# Mutating an antibody Fv against a PemK/MazF family toxin

The target is a type II toxin-antitoxin system PemK/MazF family toxin from Microthrix.

Target sequence: MMPKDGWRLHCQPTSRQSARWPIGDPPRTSRTGPMQHGEIWFAETPGGDRPVLVLTRDPVADRIGSVVVAAITRTVRGLVSELDLNPGDGVPTDCVVNFDNIHTIPRSAFRRQITQLEPSRLRQACQTLRDATGC

Starting Fv, with heavy (HC) and light (LC) chains each numbered sequentially: VH: QVQLVQSGGGVVQPGRSLKLSCLASGYSISSYRMNWVKQRPGRGLEWIGRIQNNGSETHYNQDFKDRFTISRDKSKNTLYLQMNSLRPEDTAVYYCARTVGPRSEDWGQGTLVTVSS VL: DIQMTQSPSTLSASVGDRVTITCKASENIRNYLSWYQQKPGKAPKLLIYGASRLHTGVPSRFSGSGSGTDFTLTISSLQPDDFATYYCGQSYEYPLTFGQGTKVEVK

Predicted starting complex, target first:
């Protein structure tokens, strides 16, 4: 299994940049179990296939058929509703979690696990969600 | 390919200092968190500390904070562990490690430090 | 500090055996638990992160389960390459801490 090559939108054999992310479709199956709170997955959303941050709380994320996620994008607007991510978080390039772009998607929409946020980063993500929603 | 090559170990007398090096290749040390881990002979693993990818934050196990300092030199792509006031219980293999969130780790080969009169 | 307690300390097994190692955290660490394999003279290797996620290249005979305080590493059918010492480690809070290790040796 090739690490780091899970980004669906990359088509150029020699390019490390895409509007999106590294090459290759992620496997549709996971041997590591269902998604968990604070994980980043490549998934099908209403806006297309993209990386998402799992917001639904464990064990609820483990048991229900639908999961709340925030979309991840390379388009940075500098808003209070964005959390900056970098390769140190386990993503292939600089990007943001966009908490103005939240979806509830079925478990069947999840394709491939990319990474898990460390506890301090997940706390920052939760604070950013509160800011974005006015809570 | 990511590779961590360690150096700087040896035999030293108690009370002396030693600086360990961990040369990274295949990535920039400014992009990822790096750690030092101690393992005494026949014993388990003990985390010493971690430097964050931006370099402005370093976290230490309190047991080492007063005597050990983690630093790096970006131009040499090298992580350092400065060990002062060495004691016999500091005799151990010391590992450097890169972490990529929780999902991935790359370890150096280890450096033996022996503190003996 | 969060204490990690492994059991057993030593385990004798034969090729083909199902091996189970447990790790108990002194506080709730959610799923921020990793499993490591170490052979003599070598650095530890990450096997599992997030309690249950296999690290790239790790054989599927390894699996992890648990959350909160109680965690298990299972080797479904032990292979000759699996005789080693296994550690759990938590990354929920600083300082990062490890279990004392479980040596899996030939029966």

All structures and binding outcomes here are computed predictions, not measurements.

## Step 1: LC R53I

LC Arg53, in CDR-L2, forms a salt bridge with target Glu39 and hydrogen bonds to the backbone of Thr32 and Pro34. Isoleucine is favored by the calculation, and the variant becomes the incumbent.

Ile53 packs against Gln113 on a target strand, and HC Arg103 gains a hydrogen bond to nearby Thr115. Meanwhile HC Arg33 loses its bonds to Gly88 and Asp89, and HC Arg50 its salt bridge with Glu118. A better fit along the strand may outweigh these losses.

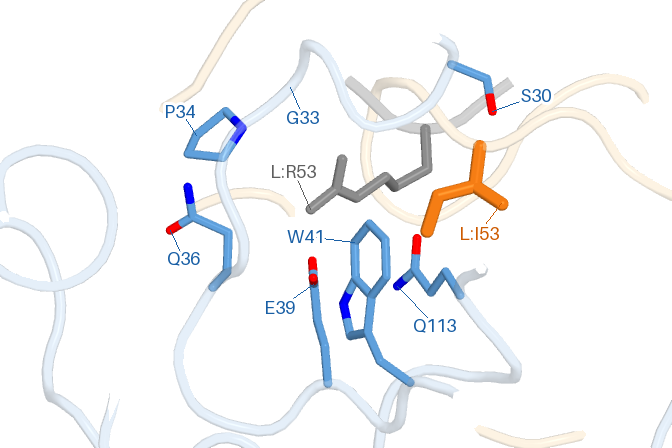
LC R53I near target Pro34, Glu39 and Gln113, with the old side chain gray, the new one orange and target residues blue. Each close-up shows one of several predicted models, with close polar atoms joined by dashes; the text counts only contacts that most of the models share.

## Step 2: HC S31R/P102N and LC R30G

HC Ser31 (CDR-H1) grazes target Asn86 and Gly88, and HC Pro102 (CDR-H3) rests on Gln116 and Glu118. LC Arg30 (CDR-L1) pairs with Asp58 and hydrogen bonds to the His37 backbone. The combination is computed to be unfavorable and is discarded.

Arg31 reaches target Asp94, Asn102 makes a backbone hydrogen bond with Gln116, and HC Arg33 and Arg50 recover bonds to Gly88 and Glu118. Gly30, however, has no lasting contact. That loss may outweigh the gains, though the mutations cannot be judged separately.

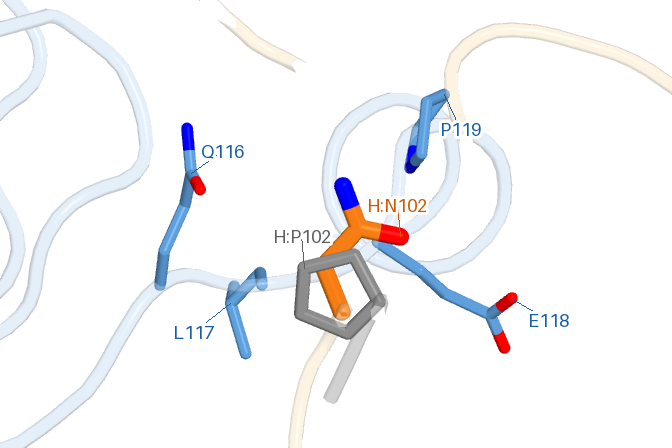
HC P102N beside target Gln116, Leu117, Glu118 and Pro119.

## Step 3: HC P102K and LC Y32D/Y49I

Like HC Pro102, LC Tyr32 in CDR-L1 lies against target Gln116 and Glu118. It also covers Pro119 and hydrogen bonds to the Leu117 backbone. LC Tyr49, a framework residue, brushes Ile114 through Gln116. The set is predicted to be severely damaging, so the incumbent stands.

No reliable binding mode emerges. One plausible cost is replacing a broad aromatic ring with a short carboxylate near acidic Glu118.

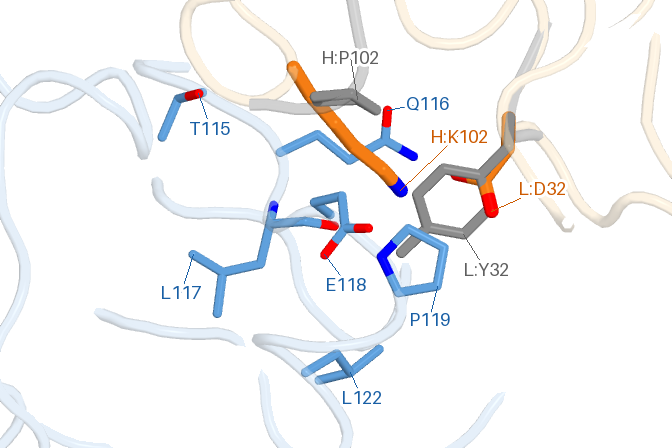
LC Y32D and HC P102K laid onto the incumbent's pose, near target Thr115 through Pro119.

## Step 4: LC Y32F/Y49H/S91T

Both LC tyrosines change again, together with LC Ser91 of CDR-L3, which lightly touches target Pro119. The variant is far less likely to bind, by the model, and is dropped.

The pose moves. Phe32 still packs on Gln116 and Glu118 but loses the Pro119 packing and the Leu117 hydrogen bond. His49 makes no steady contact, while Thr91 remains marginal. The missing Tyr32 hydroxyl could matter, but it is not tested alone.

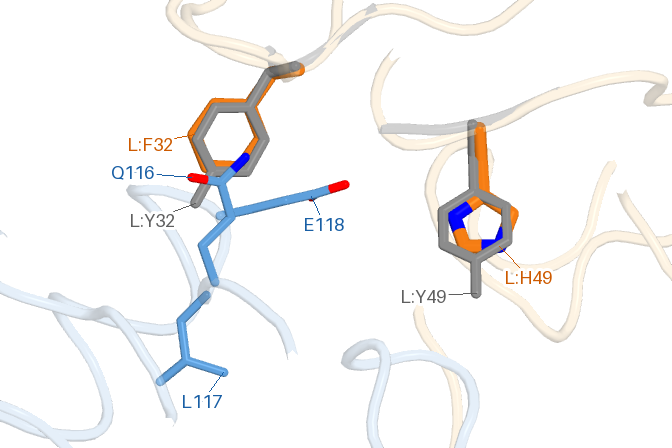
LC Y32F and Y49H near target Gln116, Leu117 and Glu118, with the old binder laid onto the new pose.

## Step 5: HC P102D and LC R30G/S91L

These mutations replace the HC proline on target Gln116 and Glu118, the LC arginine paired with Asp58, and the small LC serine beside Pro119. Together they are strongly disfavored by the calculation, and none is kept.

The model cannot place the binder with confidence. Glycine cannot form the Asp58 salt bridge and leucine may crowd its site, but both explanations are conjecture.

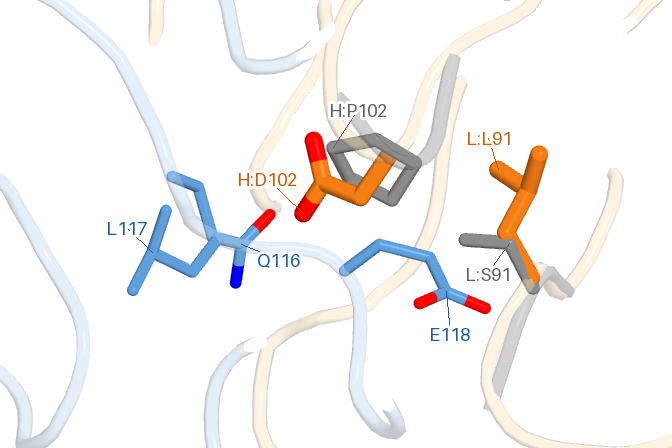
HC P102D and LC S91L laid onto the incumbent's pose, near target Gln116, Leu117 and Glu118.

## Step 6: HC S31Y/P102K and LC Y32S

HC Ser31 sits at the edge of target Asn86 and Gly88, while HC Pro102 and LC Tyr32 share the Gln116 and Glu118 surface. Changing all three is expected to hurt badly, and the incumbent remains.

The pose is again uncertain. Serine has a hydroxyl but lacks tyrosine's reach and packing area. Lys102, shared with step 3, is also a suspect.

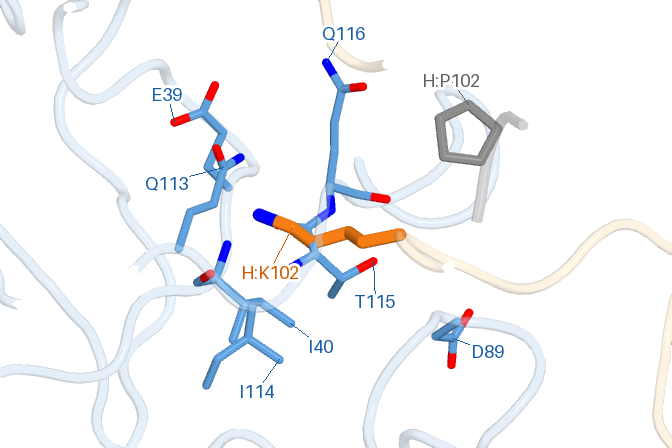
HC P102K laid onto the incumbent's pose, near target Glu39, Asp89 and Gln113 through Gln116.

## Step 7: HC T99I and LC R30K/Y49W

HC Thr99 in CDR-H3 skims target Gly88, LC Arg30 holds Asp58 and His37, and LC Tyr49 borders the strand around Thr115. The replacements are computed to be highly unfavorable and are rejected.

No dependable pose shows why. Lysine keeps the charge but lacks arginine's branched hydrogen-bonding group, and the bulkier isoleucine and tryptophan may not fit.

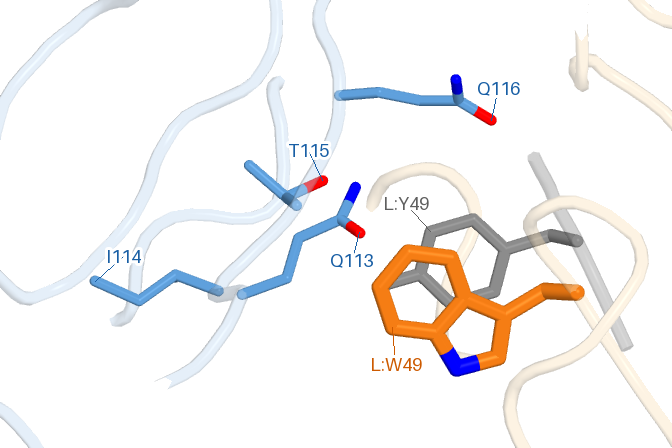
LC Y49W beside target Gln113 through Gln116.

## Step 8: HC G101T and LC Y49D/S91E

HC Gly101 in CDR-H3 makes a backbone-to-backbone hydrogen bond with target Gly88. LC Tyr49 and Ser91 touch the target only lightly. This variant is predicted to be very damaging and is set aside.

Its placement is unresolved. A branched side chain could obstruct the close approach that glycine allows, and the new carboxylates may be unwelcome on a face bearing Asp89 and Glu118.

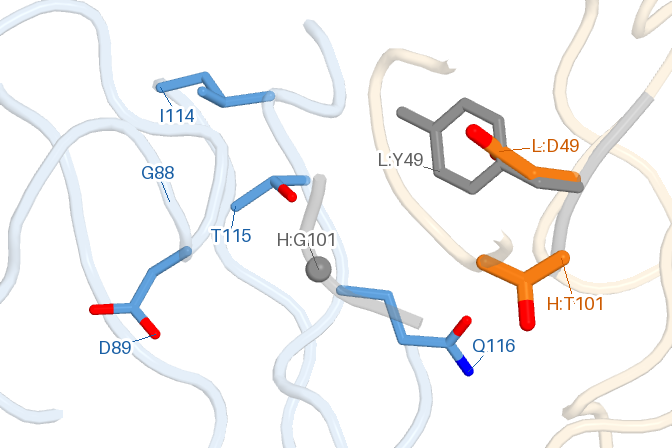
HC G101T and LC Y49D laid onto the incumbent's pose, near target Gly88, Asp89 and Ile114 through Gln116.

## Step 9: LC R30E

This mutation reverses the charge of LC Arg30, the partner of target Asp58 and the His37 backbone. By the model, the variant is much less likely to bind, and arginine stays.

A single change here is enough to leave no credible pose. Glutamate probably repels Asp58, and it cannot donate arginine's hydrogen bond. Losing Arg30 may therefore also have contributed in steps 2, 5 and 7.

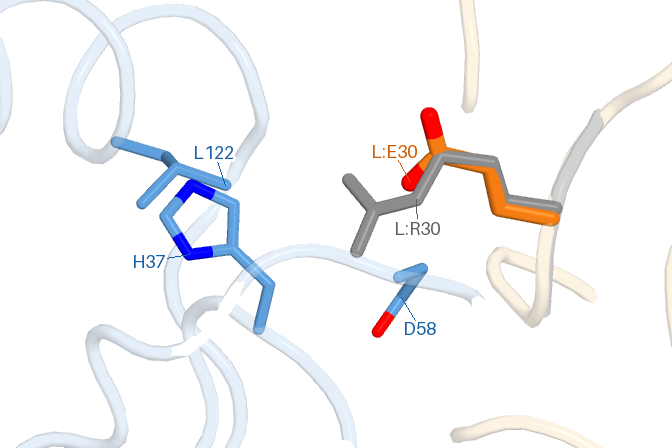
LC R30E laid onto the incumbent's pose, near target His37, Asp58 and Leu122.

## Step 10: HC P102D

HC Pro102, packed on target Gln116 and Glu118, now changes alone. Aspartate is predicted to be tolerated, with no clear gain, so the incumbent is unchanged.

Asp102 preserves the packing and adds a hydrogen bond to Gln116, while HC Arg33 regains the Gly88 backbone. The cost of placing a carboxylate near Glu118 may offset these gains. The result suggests that the LC mutations drove the loss in step 5.

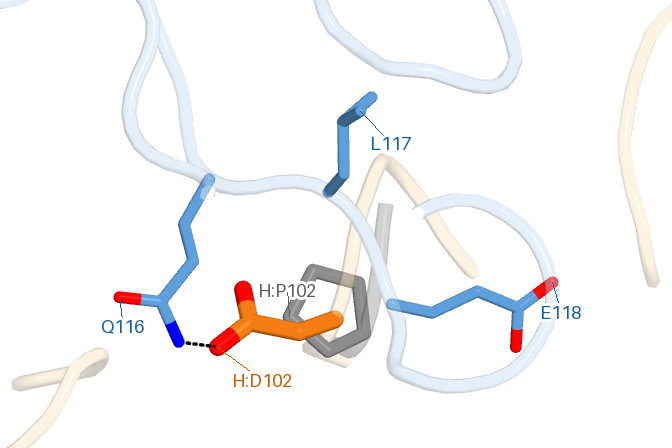
HC P102D beside target Gln116, Leu117 and Glu118.

## Step 11: HC S31R

HC Ser31, in faint contact with target Asn86 and Gly88, becomes arginine. The calculation disfavors the mutation, and it is not adopted.

Arg31 pairs with Asp94 and bonds backbone to backbone with Gly88, and HC Arg33 and Arg50 recover the contacts lost in step 1. But the pose shifts, separating HC Arg103 from Thr115 and LC Ile53 from Gln113. The new salt bridges seem to come at the expense of the hold on the strand.

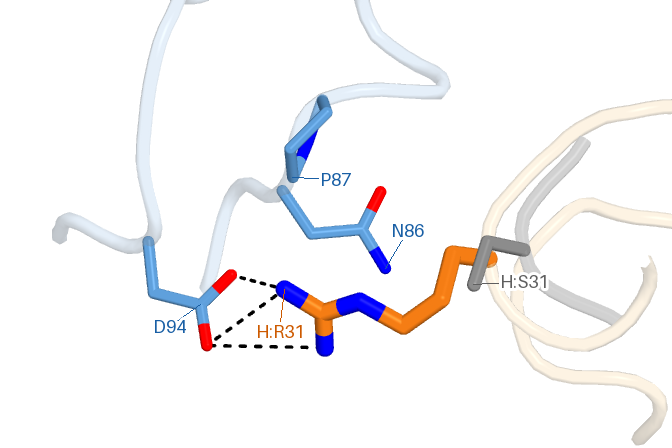
HC S31R near target Asn86, Pro87 and Asp94.

## Step 12: HC S31R/P102D and LC I53R

The two preceding HC mutations are combined with a reversion of LC Ile53, which packs on target Gln113. The set is predicted to be advantageous and becomes the incumbent.

Arg31 pairs with Asp94, and Asp102 binds Gln116 through both backbone and side chain. LC Arg53 regains Glu39 and the Pro34 backbone while also packing on Gln113. HC Arg33 and Arg50 bond to Gly88 and Glu118, and HC Arg103 keeps Thr115.

None of these residues was favored singly in the earlier comparisons, so they appear to cooperate. The added bonds may steady the strand side while Arg31 reaches Asp94.

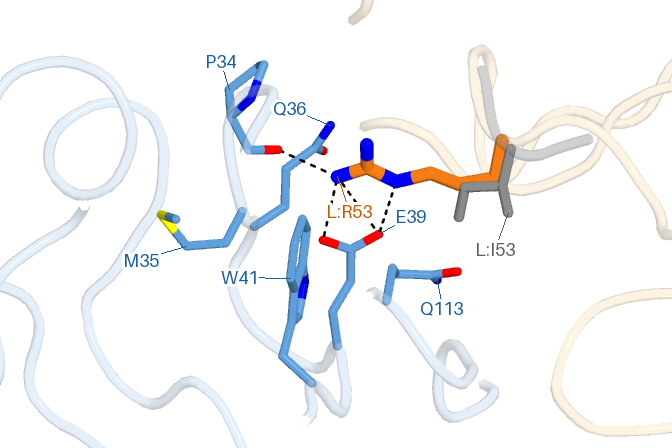
LC I53R near target Pro34, Gln36, Glu39, Trp41 and Gln113.

## Step 13: HC N53S

HC Asn53 in CDR-H2 makes only glancing contact with target Asn86. Serine is computed to be about neutral and is not carried forward.

The shorter side chain has no stable partner, suggesting that the original contact contributes little.

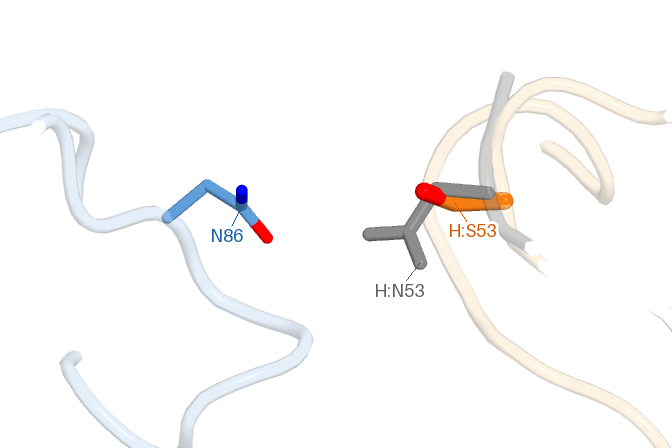
HC N53S near target Asn86.

## Step 14: HC R103H

HC Arg103 in CDR-H3 hydrogen bonds to target Thr115. Histidine is expected to hurt greatly, so the incumbent holds.

His103 finds no lasting contact, and neighboring HC Asp102 loses its side-chain bond to Gln116. A new backbone bond between HC Arg31 and Gly88 does not compensate. Histidine is probably too short to secure the loop against the strand.

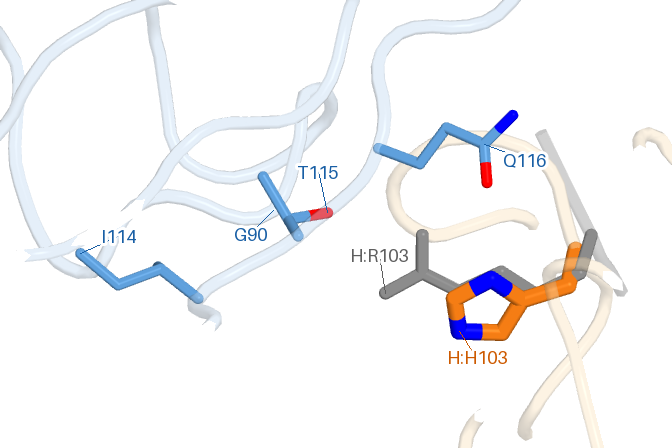
HC R103H near target Gly90, Ile114, Thr115 and Gln116.

## Step 15: HC S56D

HC Ser56 in CDR-H2 has no steady contact with the target. Aspartate leaves predicted binding essentially unchanged, and serine is retained.

Asp56 also stays clear of the target, which likely explains the indifference. HC Arg33 loses its Gly88 hydrogen bond at no evident cost.

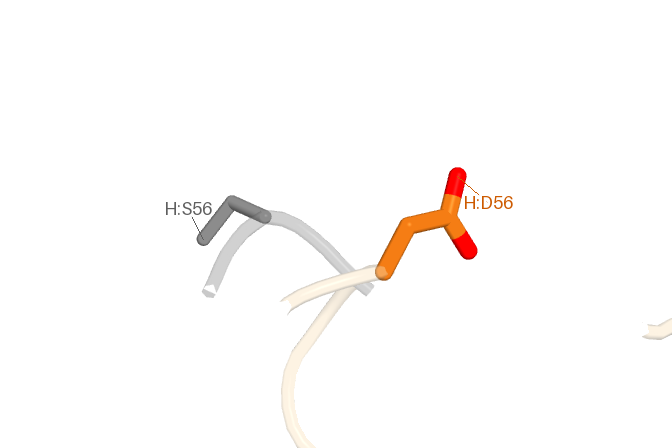
HC S56D, with no target residue close enough to be drawn.

## The resulting design

The best design comes from step 12. It differs from the start only by HC S31R/P102D, since LC Arg53 is restored. It is strongly favored over the start by the calculation, with a confidently modeled interface.

Final sequence: VH: QVQLVQSGGGVVQPGRSLKLSCLASGYSISRYRMNWVKQRPGRGLEWIGRIQNNGSETHYNQDFKDRFTISRDKSKNTLYLQMNSLRPEDTAVYYCARTVGDRSEDWGQGTLVTVSS VL: DIQMTQSPSTLSASVGDRVTITCKASENIRNYLSWYQQKPGKAPKLLIYGASRLHTGVPSRFSGSGSGTDFTLTISSLQPDDFATYYCGQSYEYPLTFGQGTKVEVK

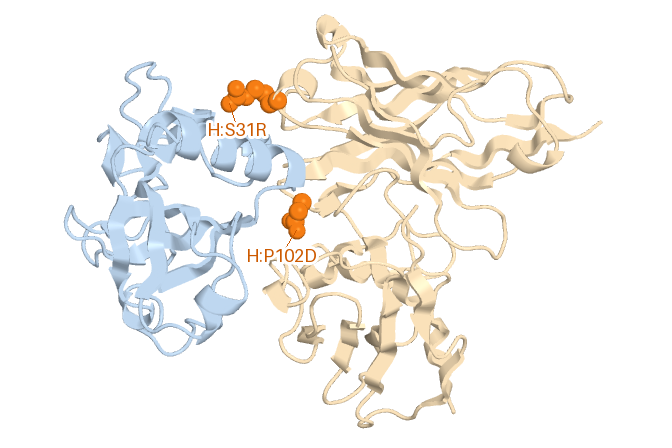
The final complex, with the target pale blue, the binder pale orange and side chains that differ from the start as orange spheres.

## What the predictions favor

The predictions favor a firm hold on target Gln113 through Pro119. HC Arg103 supplies a long hydrogen-bond donor for Thr115, and HC Asp102 a short acceptor for Gln116, which LC Asn31 also binds. LC Tyr32 offers a ring for packing and a hydroxyl for the Leu117 backbone, while LC Tyr49 bonds to Gln113. Every variant replacing either tyrosine is strongly disfavored, though always alongside other mutations.

Around this core, arginines meet the target's acids: LC Arg30 with Asp58, LC Arg53 with Glu39, HC Arg31 with Asp94, and HC Arg33 and Arg50 with Glu118. HC Gly101 and Tyr32 fit closely against target Gly88, while HC positions 53 and 56 accept the changes tried.

The calculations argue against an acid at LC 30, histidine at HC 103, and extra salt bridges that pull the binder off the strand. HC Arg31 is favored only in company with HC Asp102 and LC Arg53, so the three are best kept together.